# A two-helix minibinder on the F74–D96 face of a tautomerase-like protein

The target is a tautomerase-like protein from Natrialbaceae.

Target sequence: MPLLQFDTTLSLSPDQKEAFADRVTAIYTEEMATTAGHVAVTIREHESAALHLGRAVEGPLCFLDAEIRRGRPFERKRAFALETMAFVGDRFDVPDENMKVVFTEHRGESMMGVDRVGGEWDGSGGGDGANGGE

Starting design, a 63-residue minibinder: SDSLEGLTPEQAEAKARARAKRILYHWRDELGPDGFTPGQLASISAQLRIDDAQDVEAARRAQ

This is the structural model for those sequences.
């Protein structure tokens, strides 16, 4: 049940937003060993004055707060972060300095949908409890 | 922006892998133990060896 929350100074067309969400979803399902149906992506666009990062250089900013179930190993989180930054950076000319990824991890029981997903990630890729996971 | 315009999917993927590898090198070399546990650094170093071997093989095939 990941909620991938992007904050950016990019200005994306509706088609670019759809492609953005599709690609990020594909990266997440591959690297985090889960299925696409649980993946939520938000894209929040801001004027340049609204976002700041101390090391930033000239260019767009893009931040990700990845709200995920706890228990995935460092290597999976690392791969997801690297591939996501590479995608955003290459596709939209965002400098490496201007990107940040944070993982906010939750107990599985704190992440819910109509299909309810619970429990800790057990390494199966199918997720938490009977319904699969993220 | 269209910085991937004119690239095949394979070329775009290779560009993304190169960028990810540059970031991974930066983490190991500039952050090192200030940013990571010894186990995490070992994992980063192992991944860089895999990525470098893949790049050597890709370069060999391109000749």
């Amino acid at each position: 049940m990941p909620l991938l929350q992007f904050d950016t100074t990019l200005s994306l067309s509706p088609d670019q937003k759809e492609a953005f969400a599709d690609r990020v979803t594909a990266i997440y399902t591959e690297e985090m060993a889960t299925t696409a149906g649980h993946v939520a992506v938000t894209i929040r666009e801001h004027e340049s004055a609204a976002l700041h990062l101390g090391r930033a250089v000239e260019g767009p900013l893009c931040f990700l707060d990845a709200e995920i179930r706890r228990g995935r190993p460092f290597e999976r989180k690392r791969a997801f972060a690297l591939e996501t930054m590479a995608f955003v950076g290459d596709r939209f000319d965002v400098p490496d300095e201007n990107m940040k990824v944070v993982f906010t991890e939750h107990r599985g029981e704190s992440m819910m949908g109509v299909d309810r997903v619970g429990g800790e990630w057990d390494g199966s890729g199918g997720g938490d409890g009977a319904n699969g996971g993220e | 922006s269209d910085s991937l315009e004119g690239l095949t999917p394979e070329q775009a993927e290779a560009k993304a892998r190169a960028r990810a590898k540059r970031i991974l090198y930066h983490w190991r070399d500039e952050l090192g133990p200030d940013g990571f546990t010894p186990g995490q650094l070992a994992s980063i170093s192992a991944q860089l060896r895999i990525d470098d071997a893949q790049d050597v093989e890709a370069a060999r095939r391109a000749q």

Every structure and every verdict on binding here is computed, and no laboratory affinity measurement backs any of them.

## The two helices over F74, E75 and L82

What happens if A20F+I44D goes into the starting design, our first template? A20, on the binder's helix 1, only grazes the target's L82 and A86. I44, on helix 2, rests against the target's F74. The variant scores far below the template, which stays as it was. The model can't place either new side chain reliably, so no new contacts can be read. A likely reason is that D44 puts a charge where a greasy side chain had met an aromatic ring, though F20 arrives in the same variant and may share the blame.

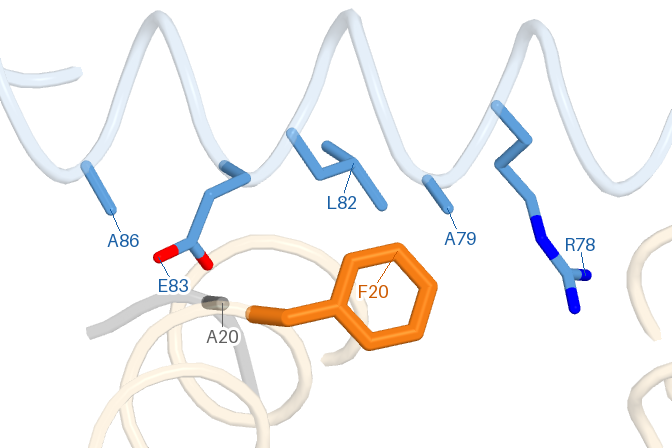
A20F, with the old side chain in gray, the new one in orange and the target's R78, A79, L82, E83 and A86 in blue. Throughout, dashed lines are the polar contacts of just the one model drawn; the text goes by what most predictions agree on, which may be fewer bonds.

And if the same A20 becomes a lysine, with a change next door to I44: A20K+S43D? S43 hydrogen-bonds to the target's E75 and R78 and lies against E75. This variant is predicted to bind better, and it becomes the template. K20 now reaches L82, E83 and A86 and forms a salt bridge with E83. D43 forms one with R78, although it also sits near the like-charged E75. The new charge pairs probably help, but the score can't say which change matters more.

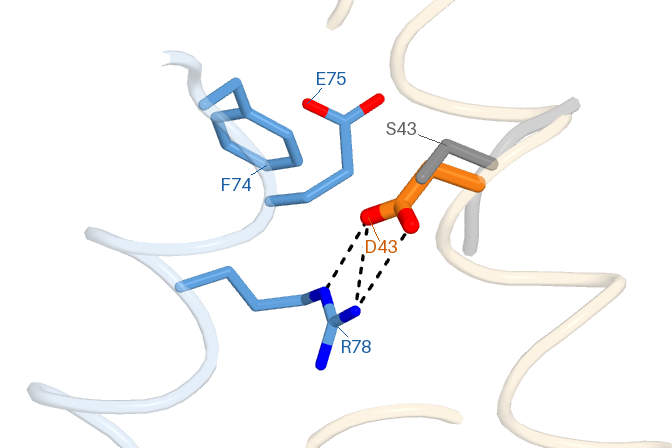
S43D beside the target's F74, E75 and R78.

## The N-terminal loop, R19 and F36

Can the binder's first loop take a proline? Consider S3P+L24Y. The side chain of S3 hydrogen-bonds to the backbone of the target's D90 and R91, and its backbone pairs with that of R91. L24, on helix 1, sits against the target's L82. By the score the variant is far inferior, and the template is kept. Neither new residue has a trustworthy position. Proline lacks serine's hydroxyl and stiffens the chain, which may cost the loop its hold, but the bulkier Y24 is not ruled out as a cause.

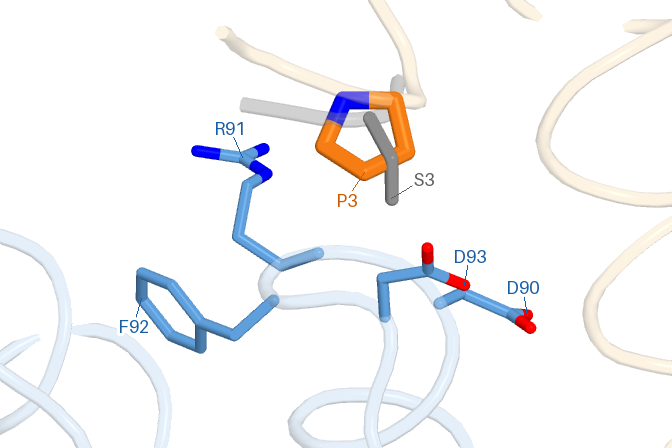
S3P near the target's D90, R91, F92 and D93.

How much does it matter that a positive residue is arginine rather than lysine? R19K+F36W asks this, along with a swap of one aromatic for another. R19, on helix 1, lies against the target's A86 and G89, hydrogen-bonds to the backbone of G89 and V94, and forms salt bridges with D90 and D96. F36, in the loop between the helices, rests on F74. The variant is predicted to bind much worse, so the template stands. Its pose is too uncertain to read contacts from. Lysine keeps the charge but has a smaller hydrogen-bonding group, so it may not serve so many partners; W36 could also be at fault.

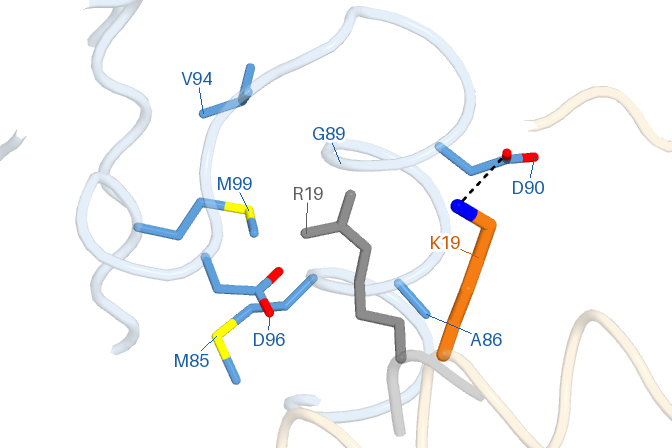
R19K among the target's M85, A86, G89, D90, V94, D96 and M99.

What do S1Q+Q40F do, one at the chain's start and one on helix 2? S1 makes only slight contact with the target's Q16, R91 and F92, while Q40 lies on F74. The score falls far below the template's, and neither change is carried forward. Yet the contacts look healthy: Q1 grazes a few more target residues, L10, S11 and L12 among them, F40 still covers F74, and the binder's Q47 gains a hydrogen bond to R78. Nothing in these contacts explains so large a drop.

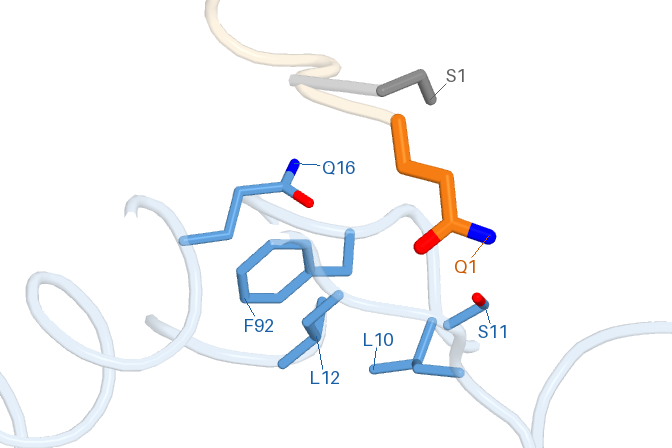
S1Q beside the target's L10, S11, L12, Q16 and F92.

Does the loop need its acid and its leucine? Try D2N+L4N. D2 forms a salt bridge with the target's R91 and lies against it; L4 touches D90 and R91. The variant scores above the template and replaces it. N2 keeps hold of R91 through a hydrogen bond instead of a salt bridge, and N4 still touches D90. Asparagine is polar and uncharged, which may suit a loop lying beside both an acid and an arginine, but the two changes are not separated.

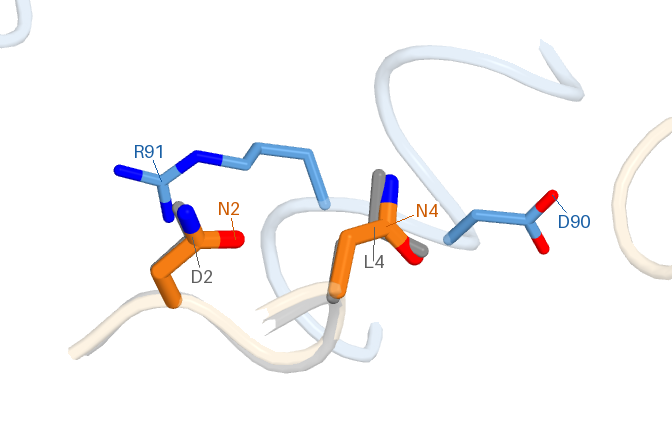
D2N+L4N near the target's D90 and R91.

## Along helix 1

How much leucine does helix 1 need over L82? A16S+L24A trims it. A16 hydrogen-bonds to the target's D90 through its own backbone, and L24 lies on L82. The score hardly moves, and the template remains. S16 keeps the backbone hydrogen bond, while A24 merely grazes L82. The binder's I23 and W27 both pick up contact with M85, which may make up for the smaller side chain.

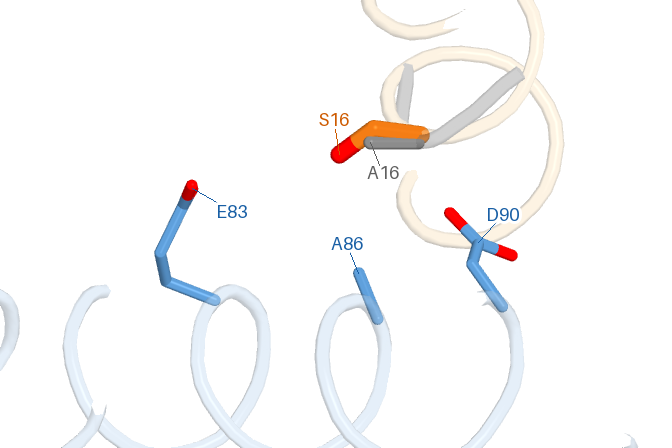
A16S near the target's E83, A86 and D90.

Now A16S again, with a different partner: what does Q11E+A16S do? Q11 has no lasting contact with the target, and A16 has its backbone hydrogen bond to D90. The result is level with the template, which is retained. E11 is as remote from the target as Q11 was, and S16 repeats A16's bond. With so little altered at the interface, a flat score is what one would expect.

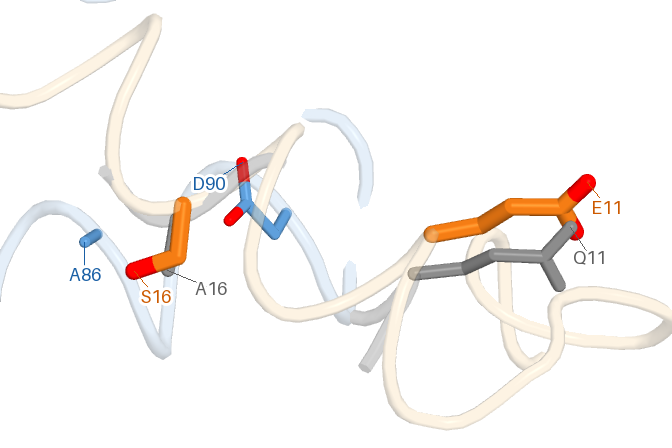
A16S+Q11E, with the target's A86 and D90.

Would greasier side chains serve better at two positions already changed? N4L+K20M puts that to the test. N4 touches the target's D90; K20 lies along L82, E83 and A86 and pairs with E83. This variant is predicted to weaken binding, and the template holds. L4 regains contact with R91, and M20 covers the same three target residues as K20 did. What has gone is the salt bridge with E83, since methionine carries no charge. That is a plausible reason, though N4L may contribute.

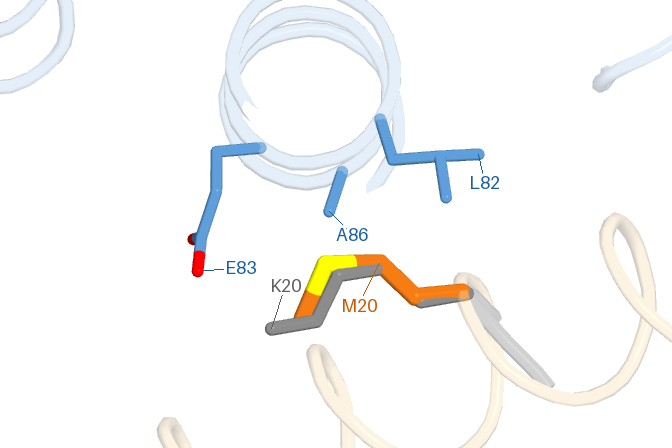
K20M beside the target's L82, E83 and A86.

If a small residue is accepted at position 16, is a long one? The variant is A16K+Q47W. A16 offers its backbone hydrogen bond to the target's D90, and Q47, on helix 2, both lies against R78 and hydrogen-bonds to it. The outcome is far inferior by the score, and the template is unchanged. K16 keeps the backbone bond and gains a salt bridge with E83, but it comes close to the target's like-charged R23. W47 only brushes R78. K20 loses touch with E83, and both D43 and I44 lose F74. Perhaps the larger side chains disturb their neighbors, but the two can't be told apart.

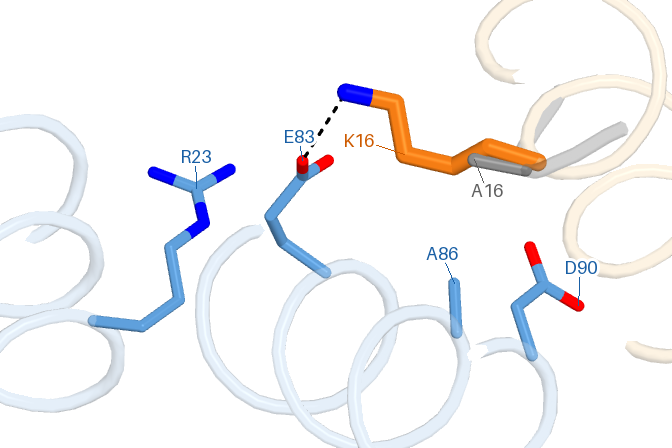
A16K near the target's R23, E83, A86 and D90.

Serine returns at 16, this time with a phenylalanine on helix 2: what does A16S+D51F do? A16 has the same backbone bond to D90, and D51 has no steady contact with the target. The variant is predicted to strengthen binding and becomes the template. S16 holds D90 as before, and F51 grazes L82. I23 and W27 gain M85, while W27 gives up L82 and I44 gives up F74. Since serine brought no gain in two other pairings, F51 is the likelier source, perhaps through its added greasy surface, but it is never tried alone.

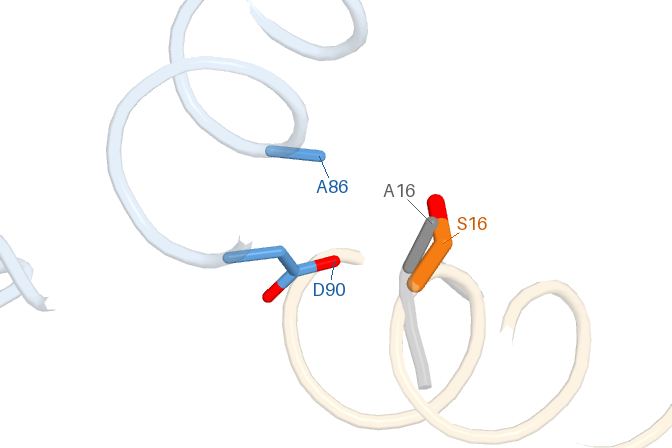
A16S beside the target's A86 and D90.

What of residues that face away from the target? E13A+V56A changes one on each helix, and neither E13 nor V56 has a lasting contact. The score stays about where it was, and so does the template. A13 and A56 don't reach the target either, which fits the lack of any clear effect.

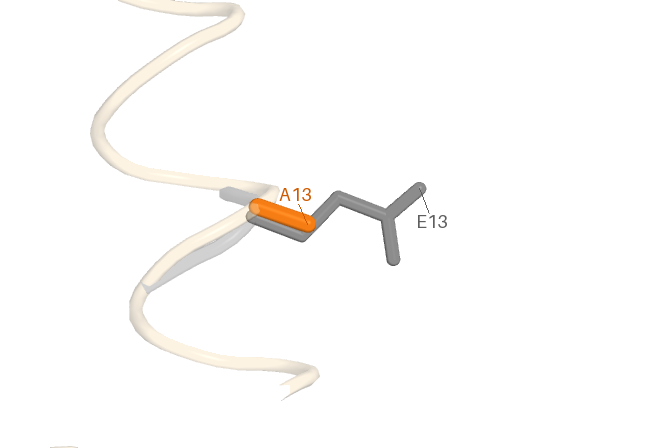
E13A, where no target residue is close enough to be drawn.

## Helix 2 over E75 and R78

D43 sits between an acid and an arginine, so which should it answer? D43K+Q47M reverses its charge. D43 touches the target's F74 and E75, lies near E75's like charge, and forms a salt bridge with R78. Q47 hydrogen-bonds to R78 and rests against it. The variant scores far below the template, which is kept. K43 does gain a salt bridge with E75, and M47 still covers R78. But two polar links to R78 are gone, and a positive charge now sits in the neighborhood of that arginine, which may be the cost. M47 remains a possible cause too.

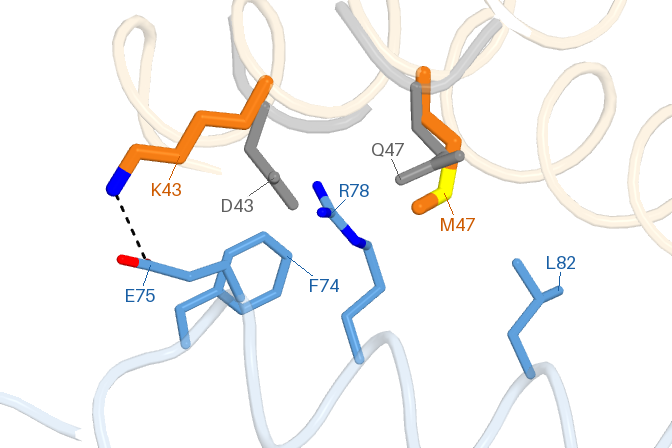
D43K+Q47M near the target's F74, E75, R78 and L82.

And if the charge at 43 is simply removed? G39E+D43S does so. G39 has no steady contact with the target, and D43 has the contacts just described. Predicted binding is about equal, and the template stays. E39 remains clear of the target. S43 hydrogen-bonds to both E75 and R78, which may offset the lost salt bridge, even though Q47 lets go of R78.

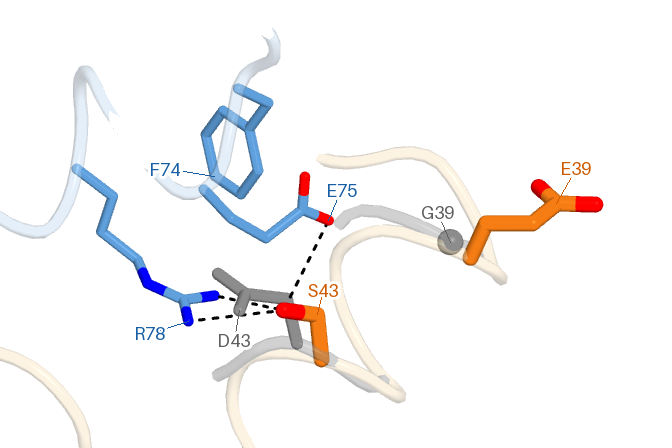
D43S+G39E beside the target's F74, E75 and R78.

## The D90 and F74 contacts, and R19 once more

What if the positive K15 turns negative and F36 turns positive? That is K15E+F36R. K15, on helix 1, lies against the target's D90 and hydrogen-bonds to its backbone; F36 covers F74. The variant is predicted to bind far worse and is not carried forward. E15 and R36 both end up without a lasting target contact, and N2 and S16 lose their hydrogen bonds to R91 and D90. An acid facing the acidic D90 is a likely problem, but losing the ring over F74 may count as well.

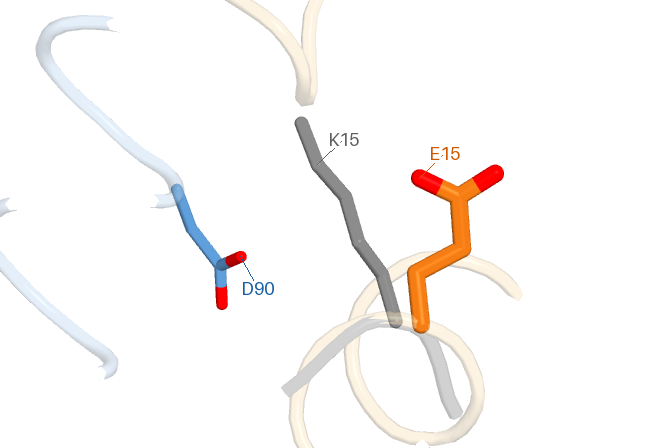
K15E near the target's D90.

Could an aromatic ring stand in for R19? R19Y+D43R tries it while reversing the charge at 43. R19 still has its full set of contacts with A86, G89, D90, V94 and D96, and D43 its salt bridge with R78. The variant is far inferior by the score, so the template survives. The model settles on no dependable pose. Tyrosine can't supply the positive charge that D90 and D96 had answered, which is a fair suspicion, with D43R as a second suspect.

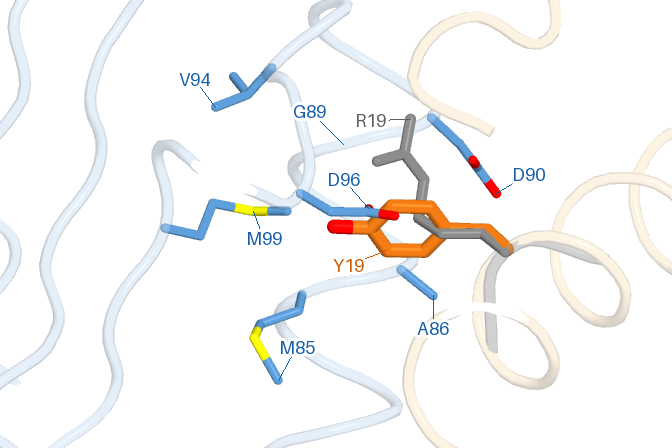
R19Y, laid onto the earlier design's pose, among the target's M85, A86, G89, D90, V94, D96 and M99.

The best design is therefore the A16S+D51F variant, which also carries A20K, S43D, D2N and L4N. It is predicted to bind far better than the starting design, with a confidently modelled interface.

Final design: SNSNEGLTPEQAEAKSRARKKRILYHWRDELGPDGFTPGQLADISAQLRIFDAQDVEAARRAQ

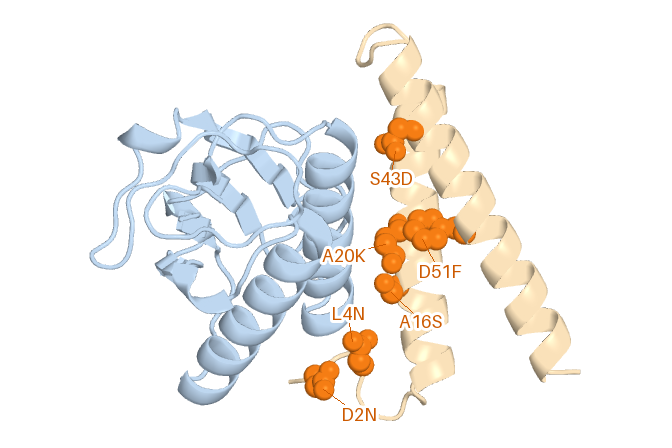
The whole final complex, with the target in pale blue, the binder in pale orange and the side chains that differ from the start as orange spheres.

## What this target wants from a binder

The predictions favor a polar N-terminal loop along D90 and R91: asparagine at 2 and 4, and serine at 3. Leucine at 4 belongs to the lower-scoring side of both comparisons, each time with another change present.

On helix 1, they favor positive charge facing the target's acids. R19 is the centerpiece, and both replacements, lysine and tyrosine, come out far worse in company. K15 suits D90, and K20 suits E83 better than phenylalanine or methionine seems to. Position 16 does well with something small, alanine or serine alike. At 24, leucine and alanine score about the same, while tyrosine appears in a variant that fails badly. I23 and W27 supply greasy contact around L82 and M85, but neither is tested.

On the F74 side, phenylalanine at 36 looks best kept, since tryptophan and arginine both sit in much weaker variants. At 43, serine and aspartate are both acceptable beside E75 and R78, while lysine and arginine are best avoided. Q47 is worth keeping for R78, and a charge at 44 is a risk. F51 is promising but unproven.

Most of these changes were tried in pairs, so treat each lesson as a lead to test alone.